Q: The target is a BolA family transcriptional regulator from a Marinimicrobia bacterium: MLDQIEKQIRANLDVSHFEIRDDSEMHSGHSGNSSGGGHFTALIVSADFHGLPLLKRHRLVYHALGDLMGGSIHAFSMKTLTPDEIDSD

The starting binder is a nanobody, numbered sequentially along its chain: QVQLVETGGGLVQPGGSLRLSCTASGFDIKGYDLRWVRQAPGKGLEWLSGIDIFSVWITYADSVKGRFTISRDNAKNTLYLQMNSLQPDDTAVYFCAAEGIVIMTPDGIYYAPDYWGQGTQVTVSS

Predicted complex (target, then binder):
């Protein structure tokens, strides 16, 4: 599943760095064990985010995930950065 | 009930060291960017250090670089700040914070607010 998410993101965005973790069991207690999908946390670095406010960056990721949202992905927490944002001191 | 609680503050002599702890309850710090901020008497907030959700990027303000070390222990749900070579100018209330996150679901995109601790006093004096 993690490889499929990365593949889907990289197919739609120019990604220079990608981190992802399956957090489904670590969201204990508050989220019901609602059937139907996993909880994932990702850090995505892409030049495609350059010049975009956070809302537009998030919409790009939402569209990139496509049918995975609501299928395999129940919740997706993320950080979206440009390469320039990680190189700044 | 969501809570961040700082401990480990106190009175220390110049040149001394303290280790601050910030323990979360009601949520897992694992999914959050975390930071330390301080407020000296009569001054505004000063950002000190941050650590991202994967611990890949750790940053420090120039004023504390080389003296302070941020770390996190997700298993203990705790953020730390090791402070060495303390000087009187480091006297302040120190706050930890969890940066609000973006959560995408099939129903939409949701933004959680920042969470802040209550602060712990650090006093550096002879």
């Amino acid at each position: 599943m993690l490889d499929q998410i990365e593949k889907q993101i990289r197919a739609n965005l120019d990604v220079s760095h990608f981190e992802i973790r399956d957090d489904s069991e670590m969201h204990s207690g508050h989220s019901g064990n609602s059937s139907g999908g996993g909880h994932f946390t990702a850090l995505i670095v892409s030049a495609d985010f350059h010049g975009l406010p956070l809302l537009k960056r998030h919409r790009l990721v939402y569209h990139a995930l496509g049918d995975l949202m609501g299928g395999s992905i129940h919740a997706f927490s993320m950080k979206t950065l440009t390469p320039d944002e990680i190189d700044s001191d | 009930q969501v809570q961040l609680v700082e401990t480990g503050g106190g009175l220390v002599q110049p040149g001394g060291s303290l280790r601050l702890s910030c323990t979360a309850s009601g949520f897992d710090i694992k999914g959050y960017d975390l930071r330390w901020v301080r407020q000296a008497p009569g001054k505004g907030l000063e950002w000190l250090s941050g650590i991202d959700i994967f611990s890949v990027w750790i940053t420090y303000a120039d004023s504390v670089k080389g003296r302070f070390t941020i770390s996190r222990d997700n298993a203990k749900n705790t953020l730390y700040l090791q402070m060495n070579s303390l000087q009187p100018d480091d006297t302040a209330v120190y706050f930890c914070a969890a940066e609000g996150i973006v959560i995408m679901t099939p129903d939409g995109i949701y933004y959680a607010p920042d969470y802040w601790g209550q602060g712990t006093q650090v006093t550096v004096s002879s």

A: All the structures and binding effects here are computed predictions, not measurements.

Q: What does F54K in the binder's CDR2 do?

A: It ranks lower than the starting design, which remains the parent. The binder's F54 lies against target strand residues E19, I20, R21, A42 and L43, whereas the lysine variant cannot be placed reliably. A charged tip probably suits this partly hydrophobic patch poorly, even with the target's E19 nearby.

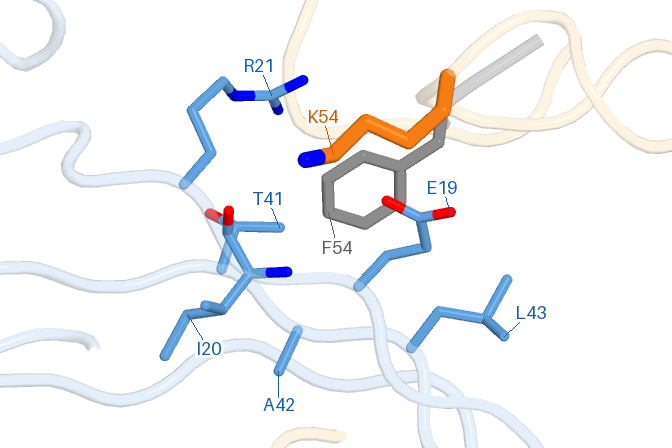
F54K is laid onto the parent's pose, with the old side chain gray, the new one orange and target residues including E19, R21 and L43 blue. These views use one predicted model apiece and draw its polar contacts as dashes; the text counts only contacts that most of the models share.

Q: What about D52F+W57M, also in CDR2?

A: Predicted binding is essentially unchanged, so the parent stays. Binder position 52 trades the target's L43 for L81, while position 57 keeps the target's I86, leaves H17 and L43, and reaches D89. The binder's I53 loses its backbone hydrogen bond to target R21, but I53 and V56 both gain packing. These gains and losses may cancel.

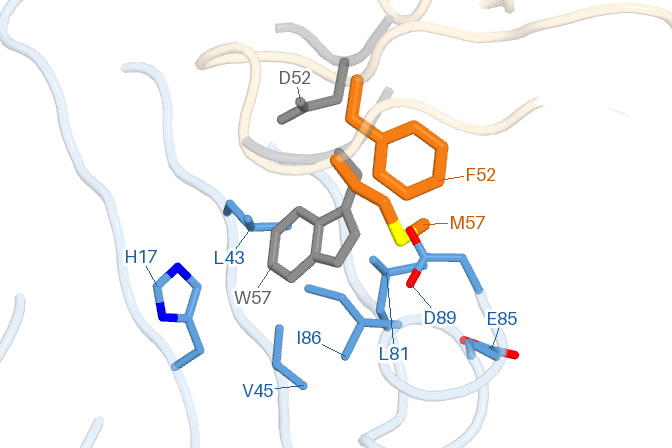
D52F+W57M is shown with target residues including H17, L43, L81, I86 and D89.

Q: How does M104V in CDR3 fare?

A: The swap is predicted to be harmless, but is not kept. Valine retains the backbone hydrogen bond to target F76 and contact with Y62 and M78, giving up packing against V61 and F76 for M69. The salt bridge from binder E99 to target K79 also disappears. Methionine's length seems dispensable here.

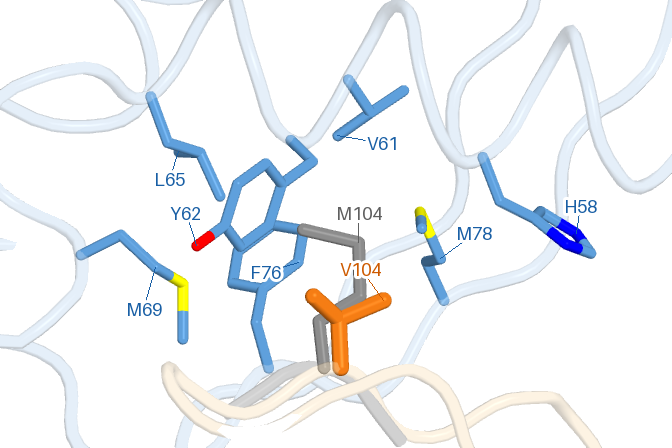
M104V is shown among target residues including V61, Y62, M69, F76 and M78.

Q: And A112R, further along CDR3?

A: It ranks higher and becomes the parent. Alanine has no stable contact with the target, and arginine only grazes the target's M26 and S77. Meanwhile, binder E99 loses its salt bridge to target K79, and binder P106 leaves target H74. The contacts do not explain the gain.

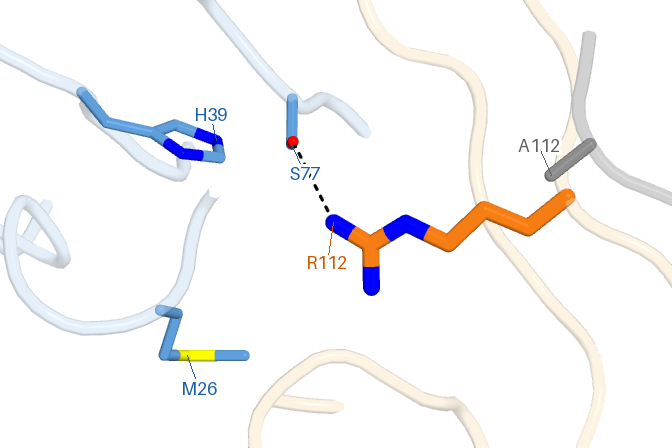
A112R is shown with target residues M26, H39 and S77.

Q: What happens with M104F+Y111L?

A: Predicted binding is sharply reduced, and both swaps are dropped. In the parent, binder M104 nestles among target V61, Y62, F76 and M78, and binder Y111 leans on target H58. The variant has no dependable pose. Changing two side chains on the same region may spoil the fit, but this step cannot separate their effects.

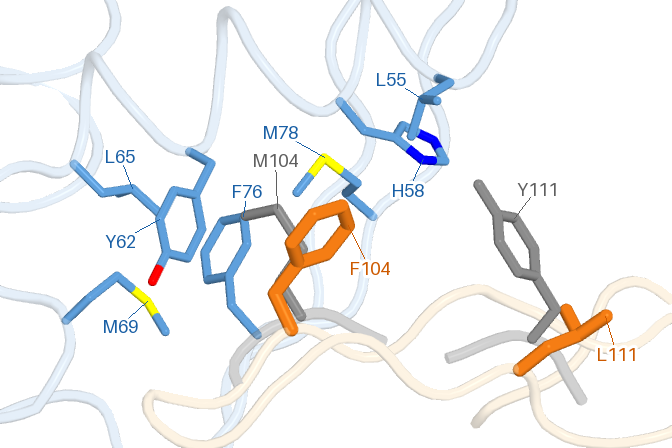
M104F+Y111L is shown with target residues including H58, Y62, F76 and M78.

Q: How about F54L+M104Y?

A: Predicted binding is improved, making this the new parent. Leucine preserves phenylalanine's target contacts except I20. Tyrosine keeps the backbone bond to target F76 and packing against Y62 and M78, and now both touches and hydrogen-bonds to target H58. The binder's I53 and V56 gain packing, while its I101 and V102 lose some. The new hydrogen bond is a plausible contributor, although this step isolates neither swap.

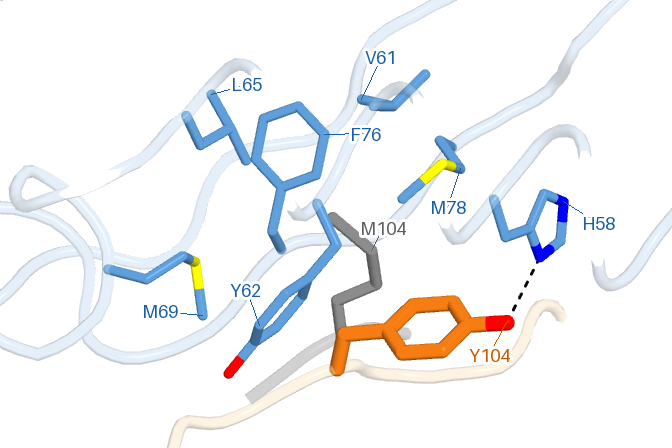
M104Y is shown with target residues including H58, Y62, F76 and M78.

Q: What is the effect of V56H+I101D?

A: The predicted effect is strongly negative, so the parent stands. Binder V56 rests against target E19 and L43, and binder I101 just brushes target S77, M78 and K79. No reliable complex emerges after the swaps. Both put polar groups where hydrocarbon meets the target, and either might have to shed water without finding a compensating partner.

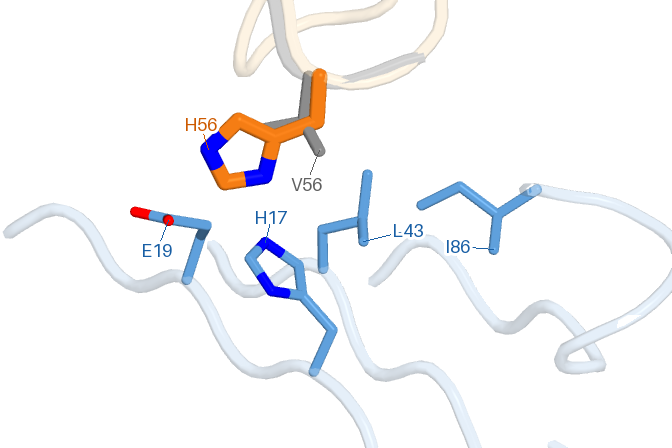
V56H is laid onto the parent's pose beside target residues H17, E19, L43 and I86.

Q: Where does I53V+I101L rank?

A: It ranks higher, and both swaps are carried forward. Valine keeps the backbone hydrogen bond to target R21 and contact with T41, but leaves K79. Leucine settles against target S77 and M78, which isoleucine only skims. Elsewhere, binder K30 and I103 lose packing, and binder R112 loses a hydrogen bond to target S77. Leucine branches further from the backbone and may fit this strand better, though either swap could be responsible.

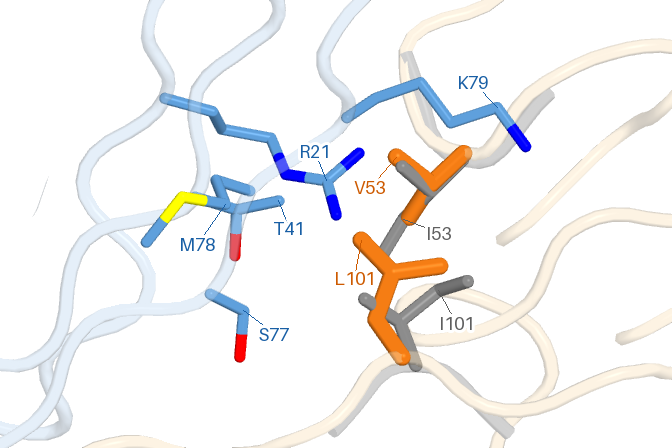
I53V+I101L is shown with target residues R21, T41, S77, M78 and K79.

Q: What does V102M do?

A: Its predicted effect is neutral, and the parent is retained. The hydrogen bond to target S77 survives, as it comes from the binder's backbone. The longer methionine also reaches target L55, while binder L101 gains target K79 and binder I103 loses target H39. The extra reach brings no clear benefit.

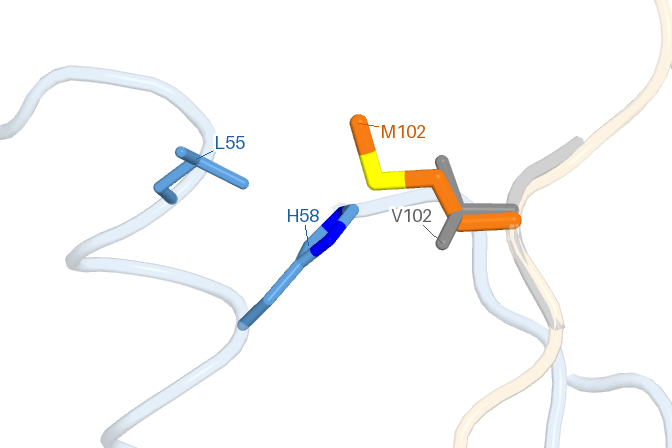
V102M is shown with target residues L55 and H58.

Q: And W57I+I103L?

A: The pair is predicted to be harmful and is set aside. In this parent, binder W57 spans target K79, L81, E85 and I86 and hydrogen-bonds to the backbone of E85. Isoleucine reaches only target L43 and L81, and its side chain cannot donate that bond. Binder L103 keeps target H39 and adds A75, so losing tryptophan is the likelier cause, though it is not isolated.

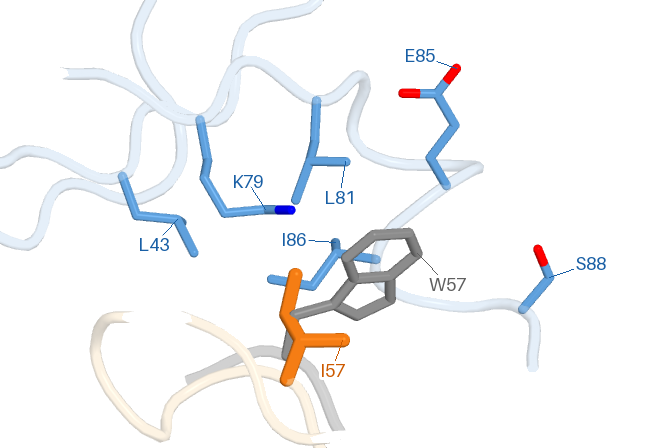
W57I is shown with target residues including L43, K79, L81, E85 and I86.

Q: How does D114N in CDR3 compare?

A: It ranks about level with the parent, which stays. Neither aspartate nor asparagine makes a lasting target contact, so this charge appears to matter little. Elsewhere, binder R112 regains its hydrogen bond to target S77, and binder I103 slips off target H39.

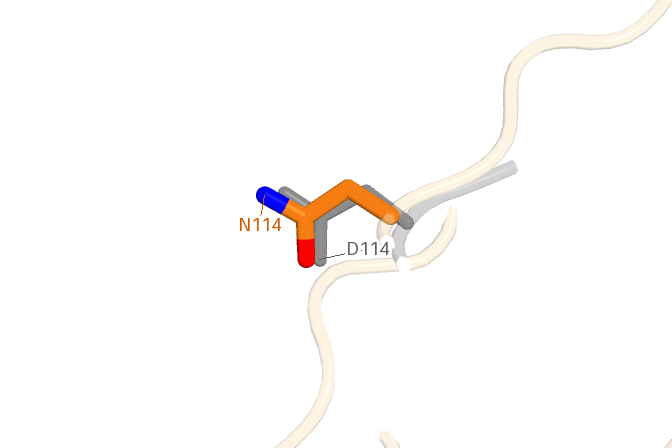
D114N is shown with no target residue close enough to draw.

Q: What comes of D52S+L101Y?

A: It ranks far lower and is discarded. The parent's D52 touches target L43, and its L101 fits against target S77 and M78, but the variant's placement is uncertain. Tyrosine may be too bulky for the space beside that strand, or serine may support CDR2 less well. The step does not distinguish these possibilities.

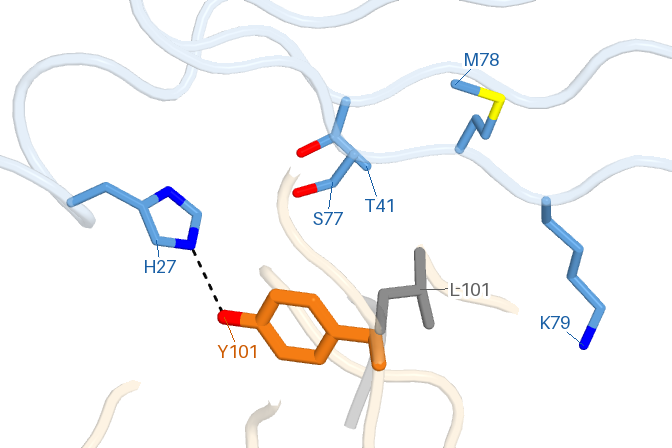
L101Y is shown with target residues H27, T41, S77, M78 and K79.

Q: What about L54I+L101D?

A: Predicted binding is greatly reduced, so both leucines stay. Binder L54 covers target E19, R21, T41, A42 and L43, while binder L101 meets target S77 and M78. There is no trustworthy pose for the variant. Aspartate at 101 now features in two large drops, suggesting that its charge is unwelcome, but each time another swap accompanies it. Isoleucine's different branching at 54 could also matter.

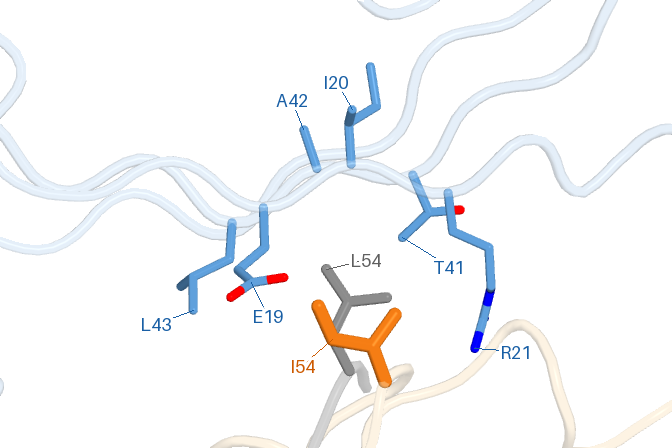
L54I is shown with target residues including E19, R21, T41 and L43.

Q: What happens with Y104F?

A: This swap is predicted to be very harmful, and tyrosine is kept. Removing the hydroxyl removes the hydrogen bond to target H58. Phenylalanine still makes the backbone bond to target F76 and packs more widely, adding V61, L65, M69 and F76. The binder's W57 also shifts, gaining target H17 but losing K79, L81 and its bond to E85. Since only the hydroxyl differs, it appears important in this parent, perhaps by setting the ring's position in a way that extra hydrophobic contact cannot.

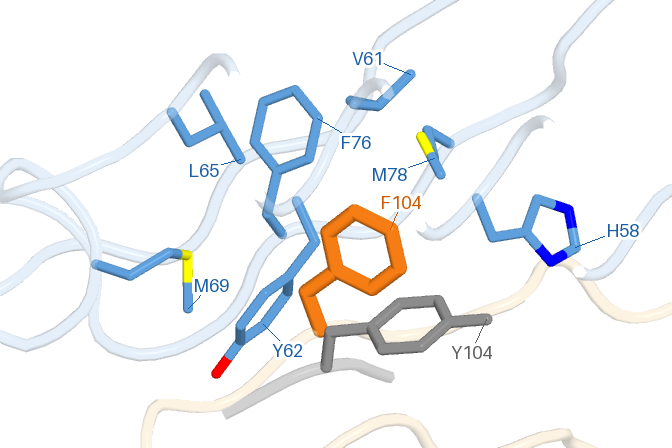
Y104F is shown with target residues H58, V61, Y62, L65, M69, F76 and M78.

Q: How does L54M+P106I fare?

A: Predicted binding is about unchanged, and neither swap is adopted. Methionine holds on to target E19, R21 and L43, exchanging T41 and A42 for I20. In CDR3, isoleucine keeps proline's contact with target G70 but loses M69. Both sites seem to allow some variation among nonpolar side chains, unless opposite effects are cancelling.

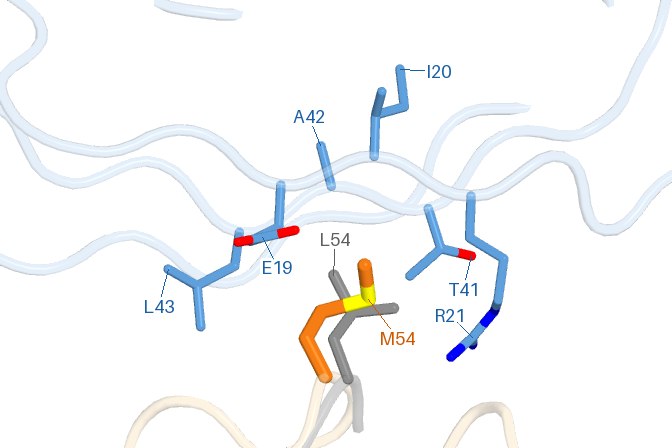
L54M is shown with target residues E19, I20, R21, T41, A42 and L43.

Q: And L54D?

A: The predicted effect is strongly negative, leaving the parent in place. Leucine's packing across the target strands gives way to a variant with no reliable pose. Aspartate is short and charged, so it would probably cover target A42 and L43 poorly, and target E19 may repel it. Together with the lysine result, this suggests that neither charge suits the position.

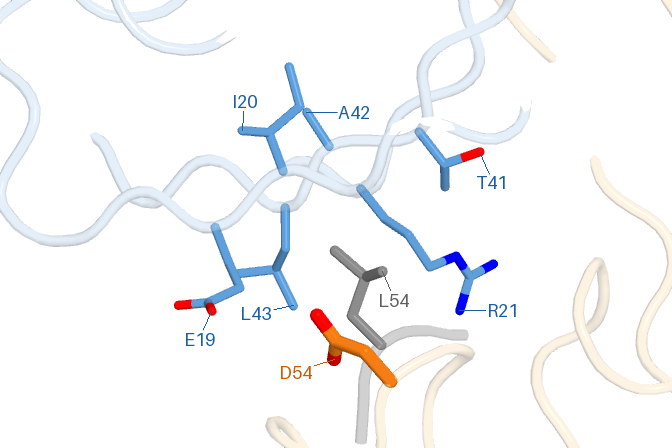
L54D is laid onto the parent's pose beside target residues including E19, R21, A42 and L43.

Q: What does K30Q+D33Y in CDR1 do?

A: It ranks much lower and is not kept. The parent's K30 makes a backbone hydrogen bond to target R21, and its D33 forms a salt bridge with target K79. The variant cannot be placed with confidence. Glutamine could in principle keep a backbone bond, whereas tyrosine cannot replace a negative charge, so D33Y is the stronger suspect, though neither swap is tested alone.

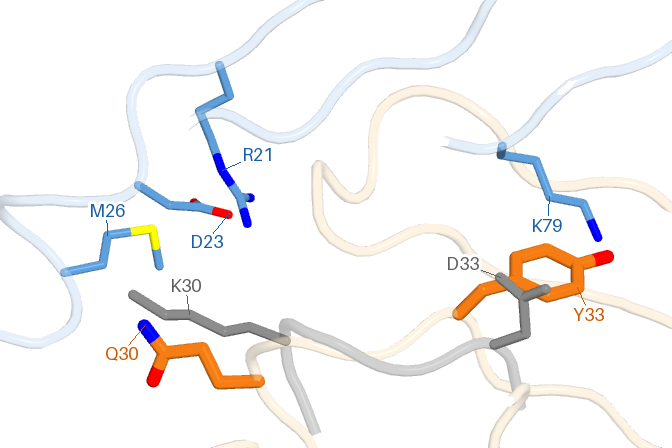
K30Q+D33Y is shown with target residues R21, D23, M26 and K79.

Q: Which design is best overall?

A: The one carrying I53V+F54L+I101L+M104Y+A112R ranks far higher than the start and has a confidently predicted interface. Its sequence is: QVQLVETGGGLVQPGGSLRLSCTASGFDIKGYDLRWVRQAPGKGLEWLSGIDVLSVWITYADSVKGRFTISRDNAKNTLYLQMNSLQPDDTAVYFCAAEGLVIYTPDGIYYRPDYWGQGTQVTVSS

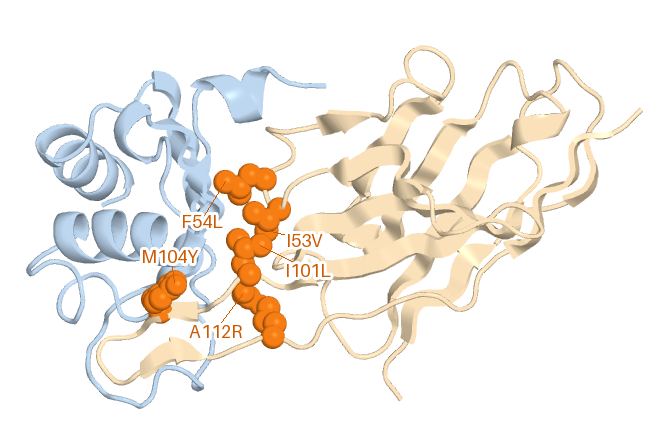
The whole final complex is shown with the target pale blue, the binder pale orange and the side chains that differ from the start as orange spheres.

Q: What does this target want from a binder?

A: In CDR3, the predictions favor tyrosine at 104, packed against target Y62 and M78, with its hydroxyl bonded to target H58 and its backbone to target F76. They favor leucine at 101 against target S77 and M78, at least alongside valine at 53. Arginine at 112 is predicted to be helpful, without a clear structural reason.

In CDR2, they favor a nonpolar side chain such as leucine at 54, covering the target strands around R21 and L43. The best design also keeps tryptophan at 57 against target L81, E85 and I86, and aspartate at 33 in CDR1 paired with target K79, although the evidence for both comes from paired swaps, and D52F+W57M is tolerated.

The clearest things to avoid are a charge at binder position 54 and phenylalanine in place of tyrosine at 104. With less certainty, the predictions also disfavor aspartate or tyrosine at 101, histidine at 56, isoleucine at 57 and tyrosine at 33.